Minibinder variants against a bacterial cyclophilin-like domain

The target is a bacterial cyclophilin-like domain-containing protein, and the sequence shown may be just one domain of it.

Target sequence: MMIMEVNGTAIQIKLEQNSSVDAMKELLRQGSITIPMKDYAHMEKFGNLGTRLPRNDKQITTKAGDVILSEGNLLVIYYAPNTWKFTRLGKVVNLTEKELKKVLGKGNIMATLILKDE

Starting design, a 72-residue minibinder: MSEADRVREYVAELYRFYQENRGEFDEKSQEKIEDFVELARDPDLDAVLVYKFKQLLRIPQFRARYDELRGQ

This is the structural model for those sequences.
């Protein structure tokens, strides 16, 4: 389980099982990461992880709550559909689409990523 | 010259084309184009710029204009 904290609200993300997720977990075991994320095209927030992770890209049409690794170094959370070659890292499990859009809000955000063991 | 710098040169011509023909673009395309141009102004986003430019070229009018510019 990964937590993305935005404006004091915890977004709970169930992680996939792949080498990209394994590397993400290893990164987060070293401590939480806070990154700026930019809103783009009314469909996503994206931010640079500051490092490259292994890629497991395939063509994906996103849904609200999909959490994506793009280009190996961009963390992306989608709240609308987009089709591209992406690595899926996980999906939001504690919020509906409407609730997620509200938590993410308009504009750019600061997101804190936390690995939750168990 | 970087790939992102080449993209920025094309973006300038494509944005001018868009501004001159704004009514031919649907609202979703207009939002995407405007957000992309803002993204292009940030040199720290070079890698993002290149791949989002490729996505932007899925707009048919942009694809057509881009192909004209490349054929020159």

The site is mostly strand surface, including target Y40, E44, F46, L74 and W84, with loops supplying A41, H42, E71, P81 and N82. The binder meets it mainly through helices 2 and 3. All structures and binding outcomes here are computational estimates, and none has been measured. Each mutant is compared with the parent, meaning the best design up to that point.

1. D35I, in helix 2, is predicted to bind worse than the starting design. Binder D35 lies against target Y40 and hydrogen-bonds to the backbone of target A41. The isoleucine side chain cannot make that bond, which may explain the loss, though the mutant cannot be placed reliably on the target.

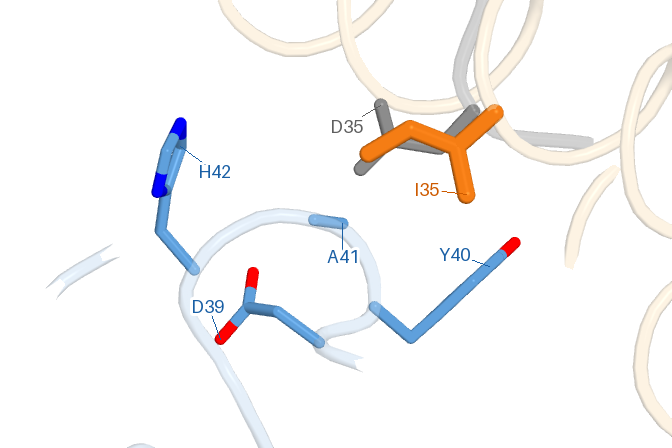
D35I beside target D39, Y40, A41 and H42, with the old side chain in gray, the new one in orange and target residues in blue. Throughout, dashed lines are the polar contacts of just the one model drawn; a bond that most other predictions lack is treated as absent in the text.

2. With D35E, predicted binding is weaker, and the modelled complex is uncertain. Glutamate keeps the charge but adds a methylene group. Charge alone therefore seems insufficient, and the bond to the target A41 backbone may depend on the shorter reach of aspartate.

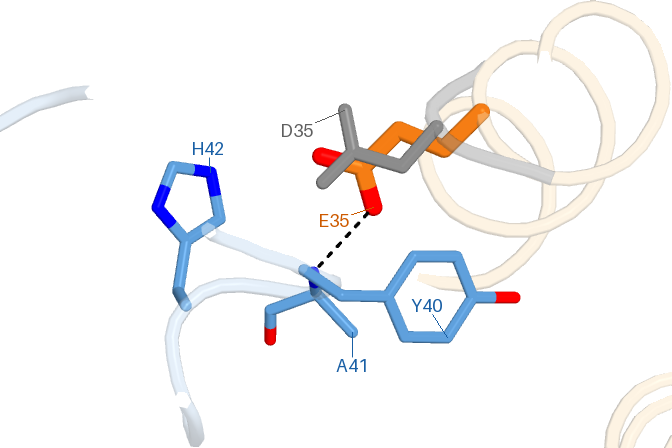
D35E with target Y40, A41 and H42.

3. Y51L, in helix 3, is predicted to bind better and becomes the parent. The tyrosine hydrogen-bonds to target S70 and contacts target E71, L74 and W84. Leucine keeps only E71 and W84, and binder L39 also loses its packing against target F46. These losses do not explain the gain, although a smaller nonpolar side chain may sit more comfortably here.

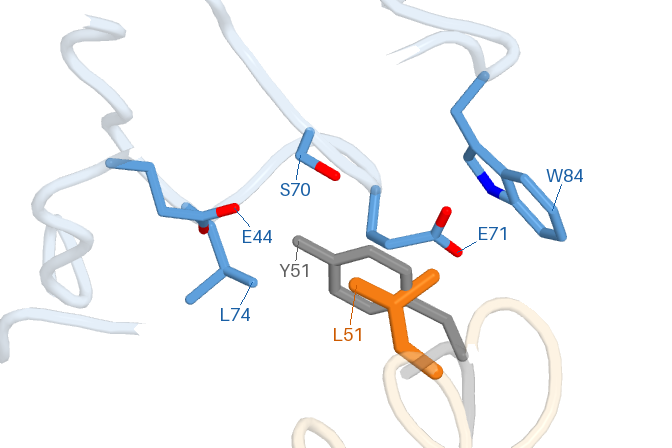
Y51L among target E44, S70, E71, L74 and W84.

4. The helix 2 swap K32F weakens predicted binding. In the parent, binder K32 rests on target A41, and phenylalanine reaches target Y40 as well. A close approach of like charges, binder D35 and target D39, also disappears. Both changes look helpful, so the contacts leave the result unexplained.

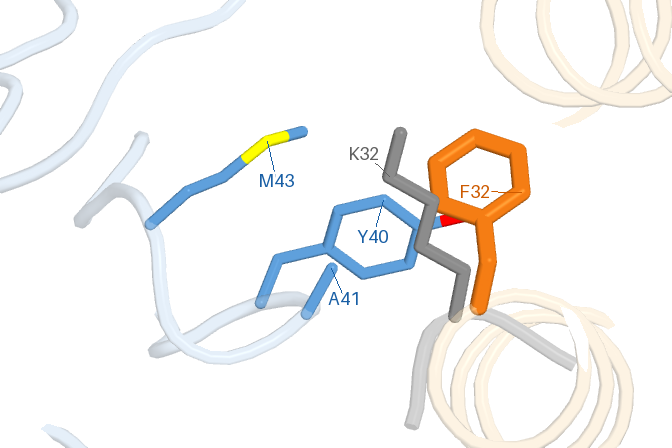
K32F next to target Y40, A41 and M43.

5. L39R is predicted to bind far worse. Binder L39, in helix 2, only grazes target K38, Y40 and F46, and the mutant has no dependable bound arrangement. A long, positive side chain may be hard to accommodate beside a lysine and two aromatic rings.

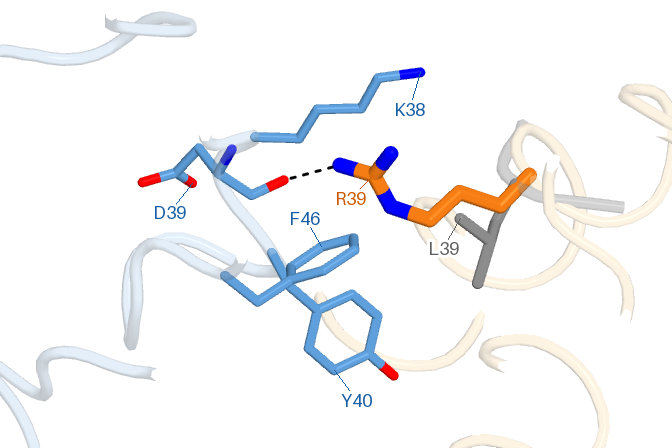
L39R with target K38, D39, Y40 and F46.

6. For K54I, in helix 3, predicted binding is weaker. Both side chains lean on target W84, so no lost contact accounts for it. The flexible, positively charged lysine may suit the indole ring better than a short, branched hydrocarbon does.

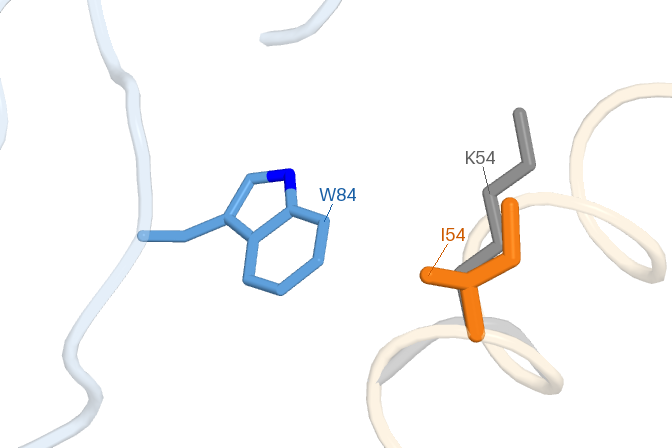
K54I beside target W84.

7. K52R makes predicted binding far weaker. From helix 3, binder K52 lies across target Y40 and F46 and forms a salt bridge with target E44. Arginine keeps the charge, but its broad guanidinium group may not fit the same space. This is tentative, since the mutant's placement is unresolved.

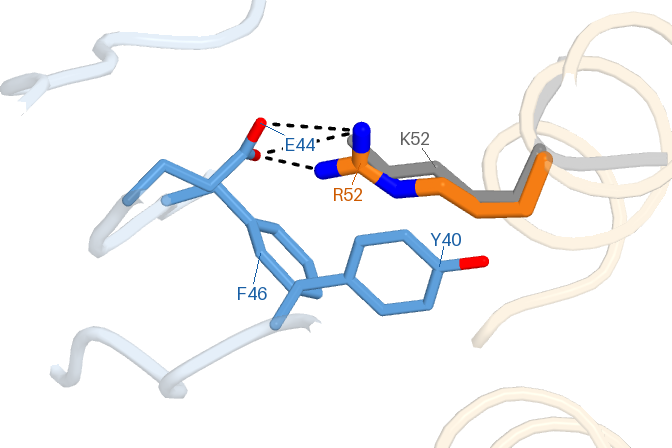
K52R with target Y40, E44 and F46.

8. The Q55R mutant, also in helix 3, is predicted to bind worse. Glutamine contacts target W84, while arginine keeps that contact, reaches target F86 and hydrogen-bonds to target S70. The added contacts do not account for the decline, but the cost of partly burying a charge could outweigh them.

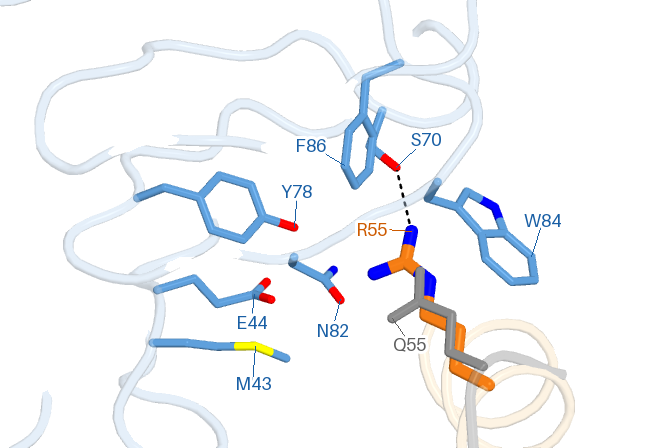
Q55R among target M43, E44, S70, Y78, N82, W84 and F86.

9. D35M is predicted to bind far worse, and its position on the target is uncertain. In this parent, binder D35 nestles against target Y40 and A41 and bonds to the A41 backbone, despite lying near the negative target D39. Methionine would relieve that repulsion, but losing the short polar side chain apparently matters more.

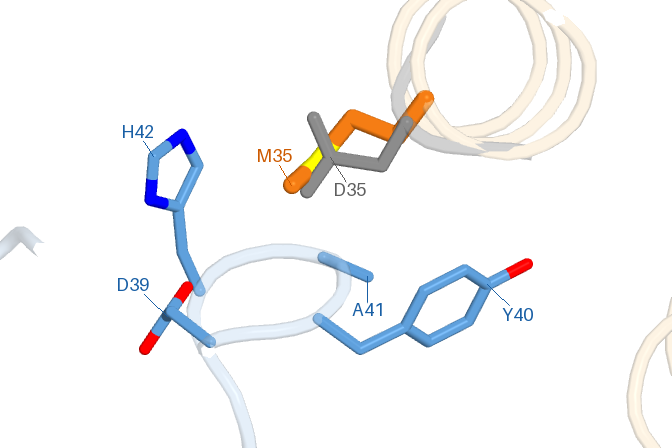
D35M beside target D39, Y40, A41 and H42.

10. With E31N, in helix 2, predicted binding is far stronger, and the parent becomes E31N+Y51L. Glutamate touches target H42 and hydrogen-bonds to it. Asparagine does both and also contacts target A41. The shorter, neutral amide probably fits more closely against this target loop.

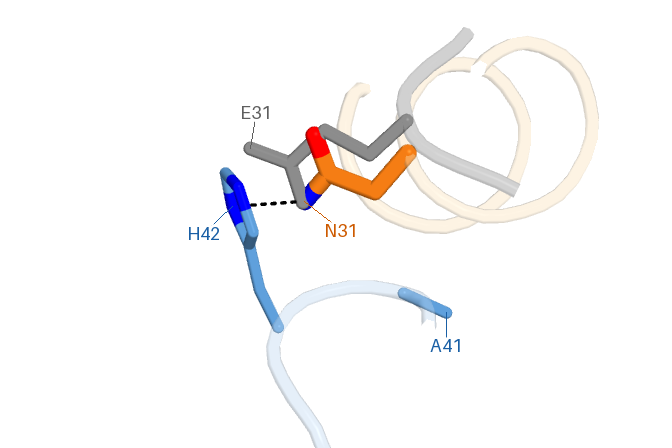
E31N with target A41 and H42.

11. D35G is predicted to bind worse than the new parent. Glycine gives up the packing and backbone bond with target A41 and only brushes target Y40. Binder N31 also loses its bond to target H42, and binder K52 its contact with target F46. Since removing the side chain also hurts, aspartate seems to contribute something beyond being small.

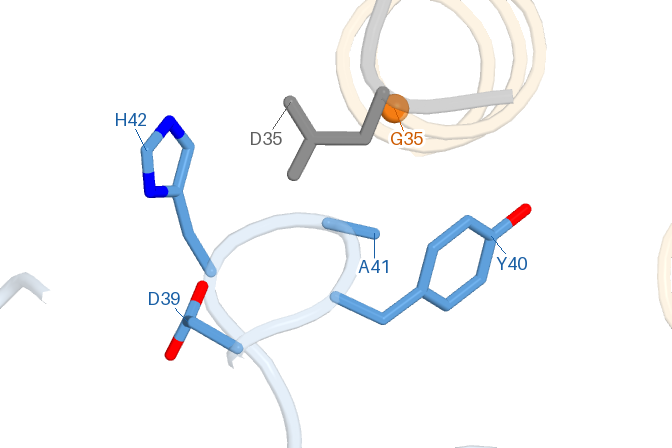
D35G next to target D39, Y40, A41 and H42.

12. N31S gives weaker predicted binding. Like asparagine, serine contacts target A41 and H42 and hydrogen-bonds to H42, so the contacts do not distinguish them. Asparagine may simply fill the space better.

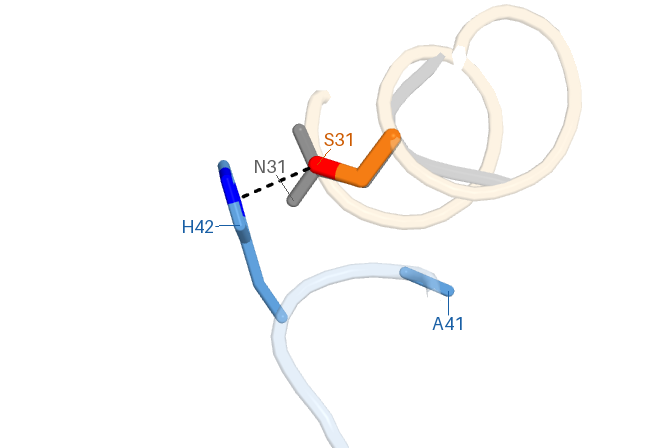
N31S beside target A41 and H42.

13. K28L, in helix 2, leaves predicted binding about the same and is not carried forward. Either side chain only skims target P81. Elsewhere, binder L39 gains contact with target K38 and binder Q55 bonds to target N82, while binder N31 loses its bond to target H42 and binder K52 its contact with target F46. These shifts may offset one another.

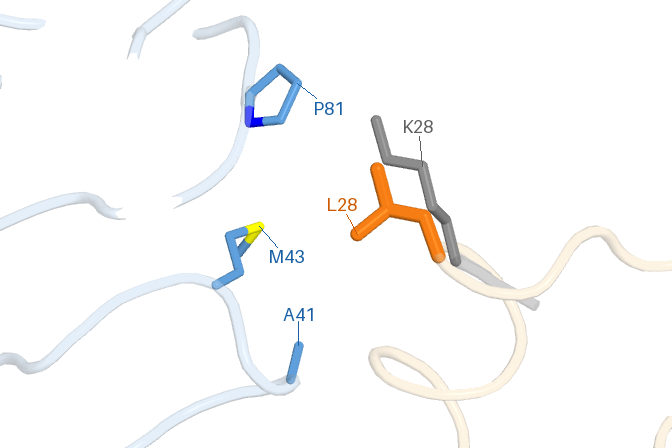
K28L with target A41, M43 and P81.

14. R58Y, in helix 3, is predicted to bind about as well as the parent, which keeps its arginine. Both residues lie against target W84. That contact appears to accept either a long cationic side chain or an aromatic one.

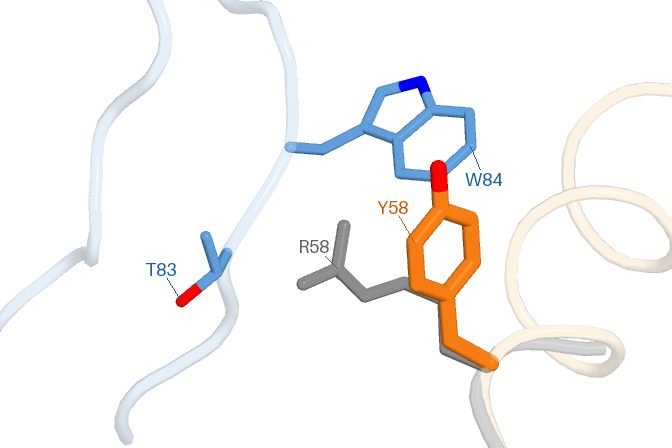
R58Y next to target T83 and W84.

15. D35I, now made on E31N+Y51L, is predicted to bind far worse. Again no trustworthy complex emerges, and isoleucine cannot reproduce the aspartate's bond to the target A41 backbone. The swaps at binder positions 31 and 51 evidently do not make D35 dispensable.

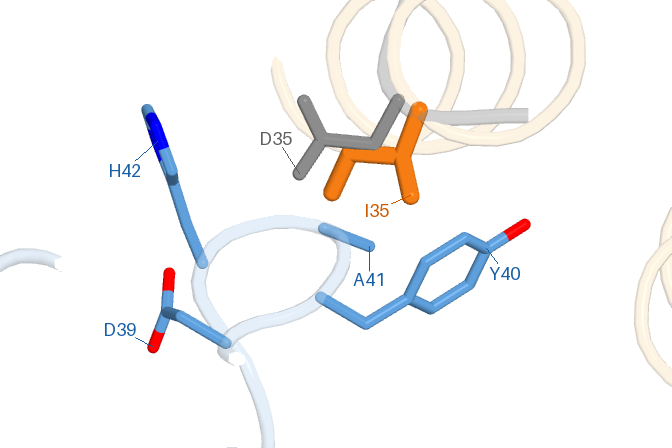
D35I laid onto the earlier design's pose, with target D39, Y40, A41 and H42.

16. Predicted binding is essentially unchanged with K32R, so the parent stays. Lysine and arginine both contact target A41 and M43, and arginine adds a hydrogen bond to target N82 without evident benefit. Taken with K32F, this suggests that a long, positive side chain suits the position better than an aromatic ring.

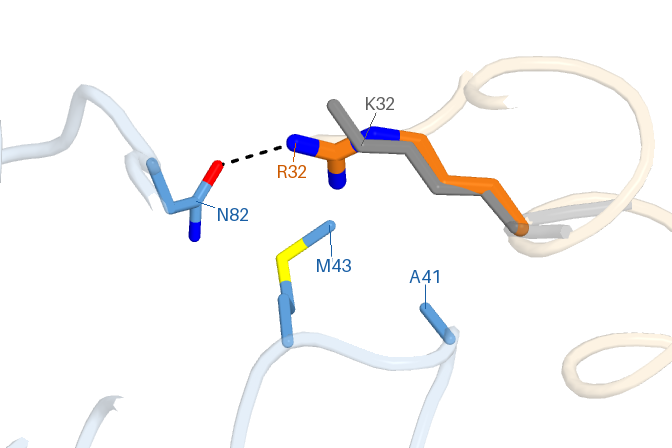
K32R with target A41, M43 and N82.

17. F36L, in helix 2, is predicted to bind better and is carried forward. Both residues make only glancing contact with target Y40. Binder N31 loses its bond to target H42, and binder K52 no longer rests on target F46, so the contacts offer no explanation. Leucine may instead alter how the binder's own helices settle together.

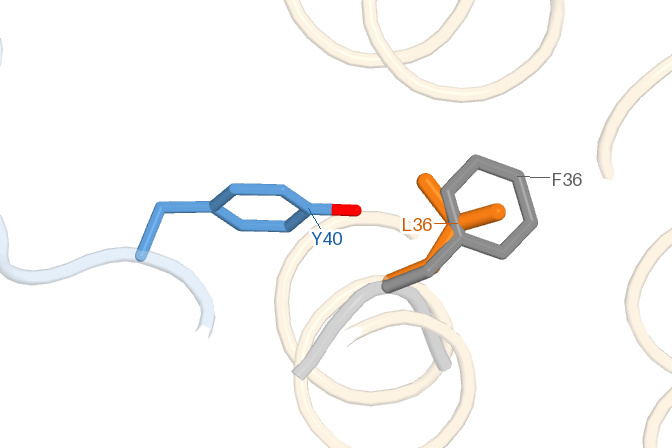
F36L beside target Y40.

The best design overall is E31N+F36L+Y51L. It is predicted to bind far better than the start, and its interface is modelled with confidence.

Final sequence: MSEADRVREYVAELYRFYQENRGEFDEKSQNKIEDLVELARDPDLDAVLVLKFKQLLRIPQFRARYDELRGQ

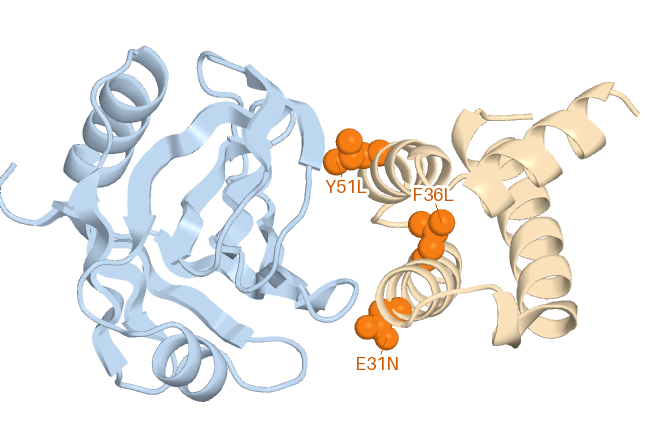
The final complex, with the target in pale blue, the binder in pale orange and the side chains that differ from the start as orange spheres.

On helix 2, the predictions favor compact polar side chains against target Y40, A41 and H42. Binder position 35 wants aspartate, which bonds to the target backbone and outperforms isoleucine, glutamate, methionine and glycine. Position 31 prefers asparagine to glutamate or serine, although its bond to target H42 is absent from the final model. Position 32 accepts lysine or arginine, and leucine is the better of the residues tried at both 36 and 39.

On helix 3, they favor lysine at binder position 52, paired with target E44 beside target Y40. Binder L51, K54, Q55 and R58 gather around target W84, with tyrosine an acceptable alternative at 58. Binder V48 covers target F46 and L74, and L45 in the preceding loop meets target K38, but neither is varied here.

The predictions argue most strongly against replacing binder D35 and against arginine at 39 or 52. They also disfavor phenylalanine at 32, isoleucine at 54 and arginine at 55. Keeping a charge or adding a contact does not ensure stronger predicted binding at this site, where side-chain length and shape appear to matter at least as much.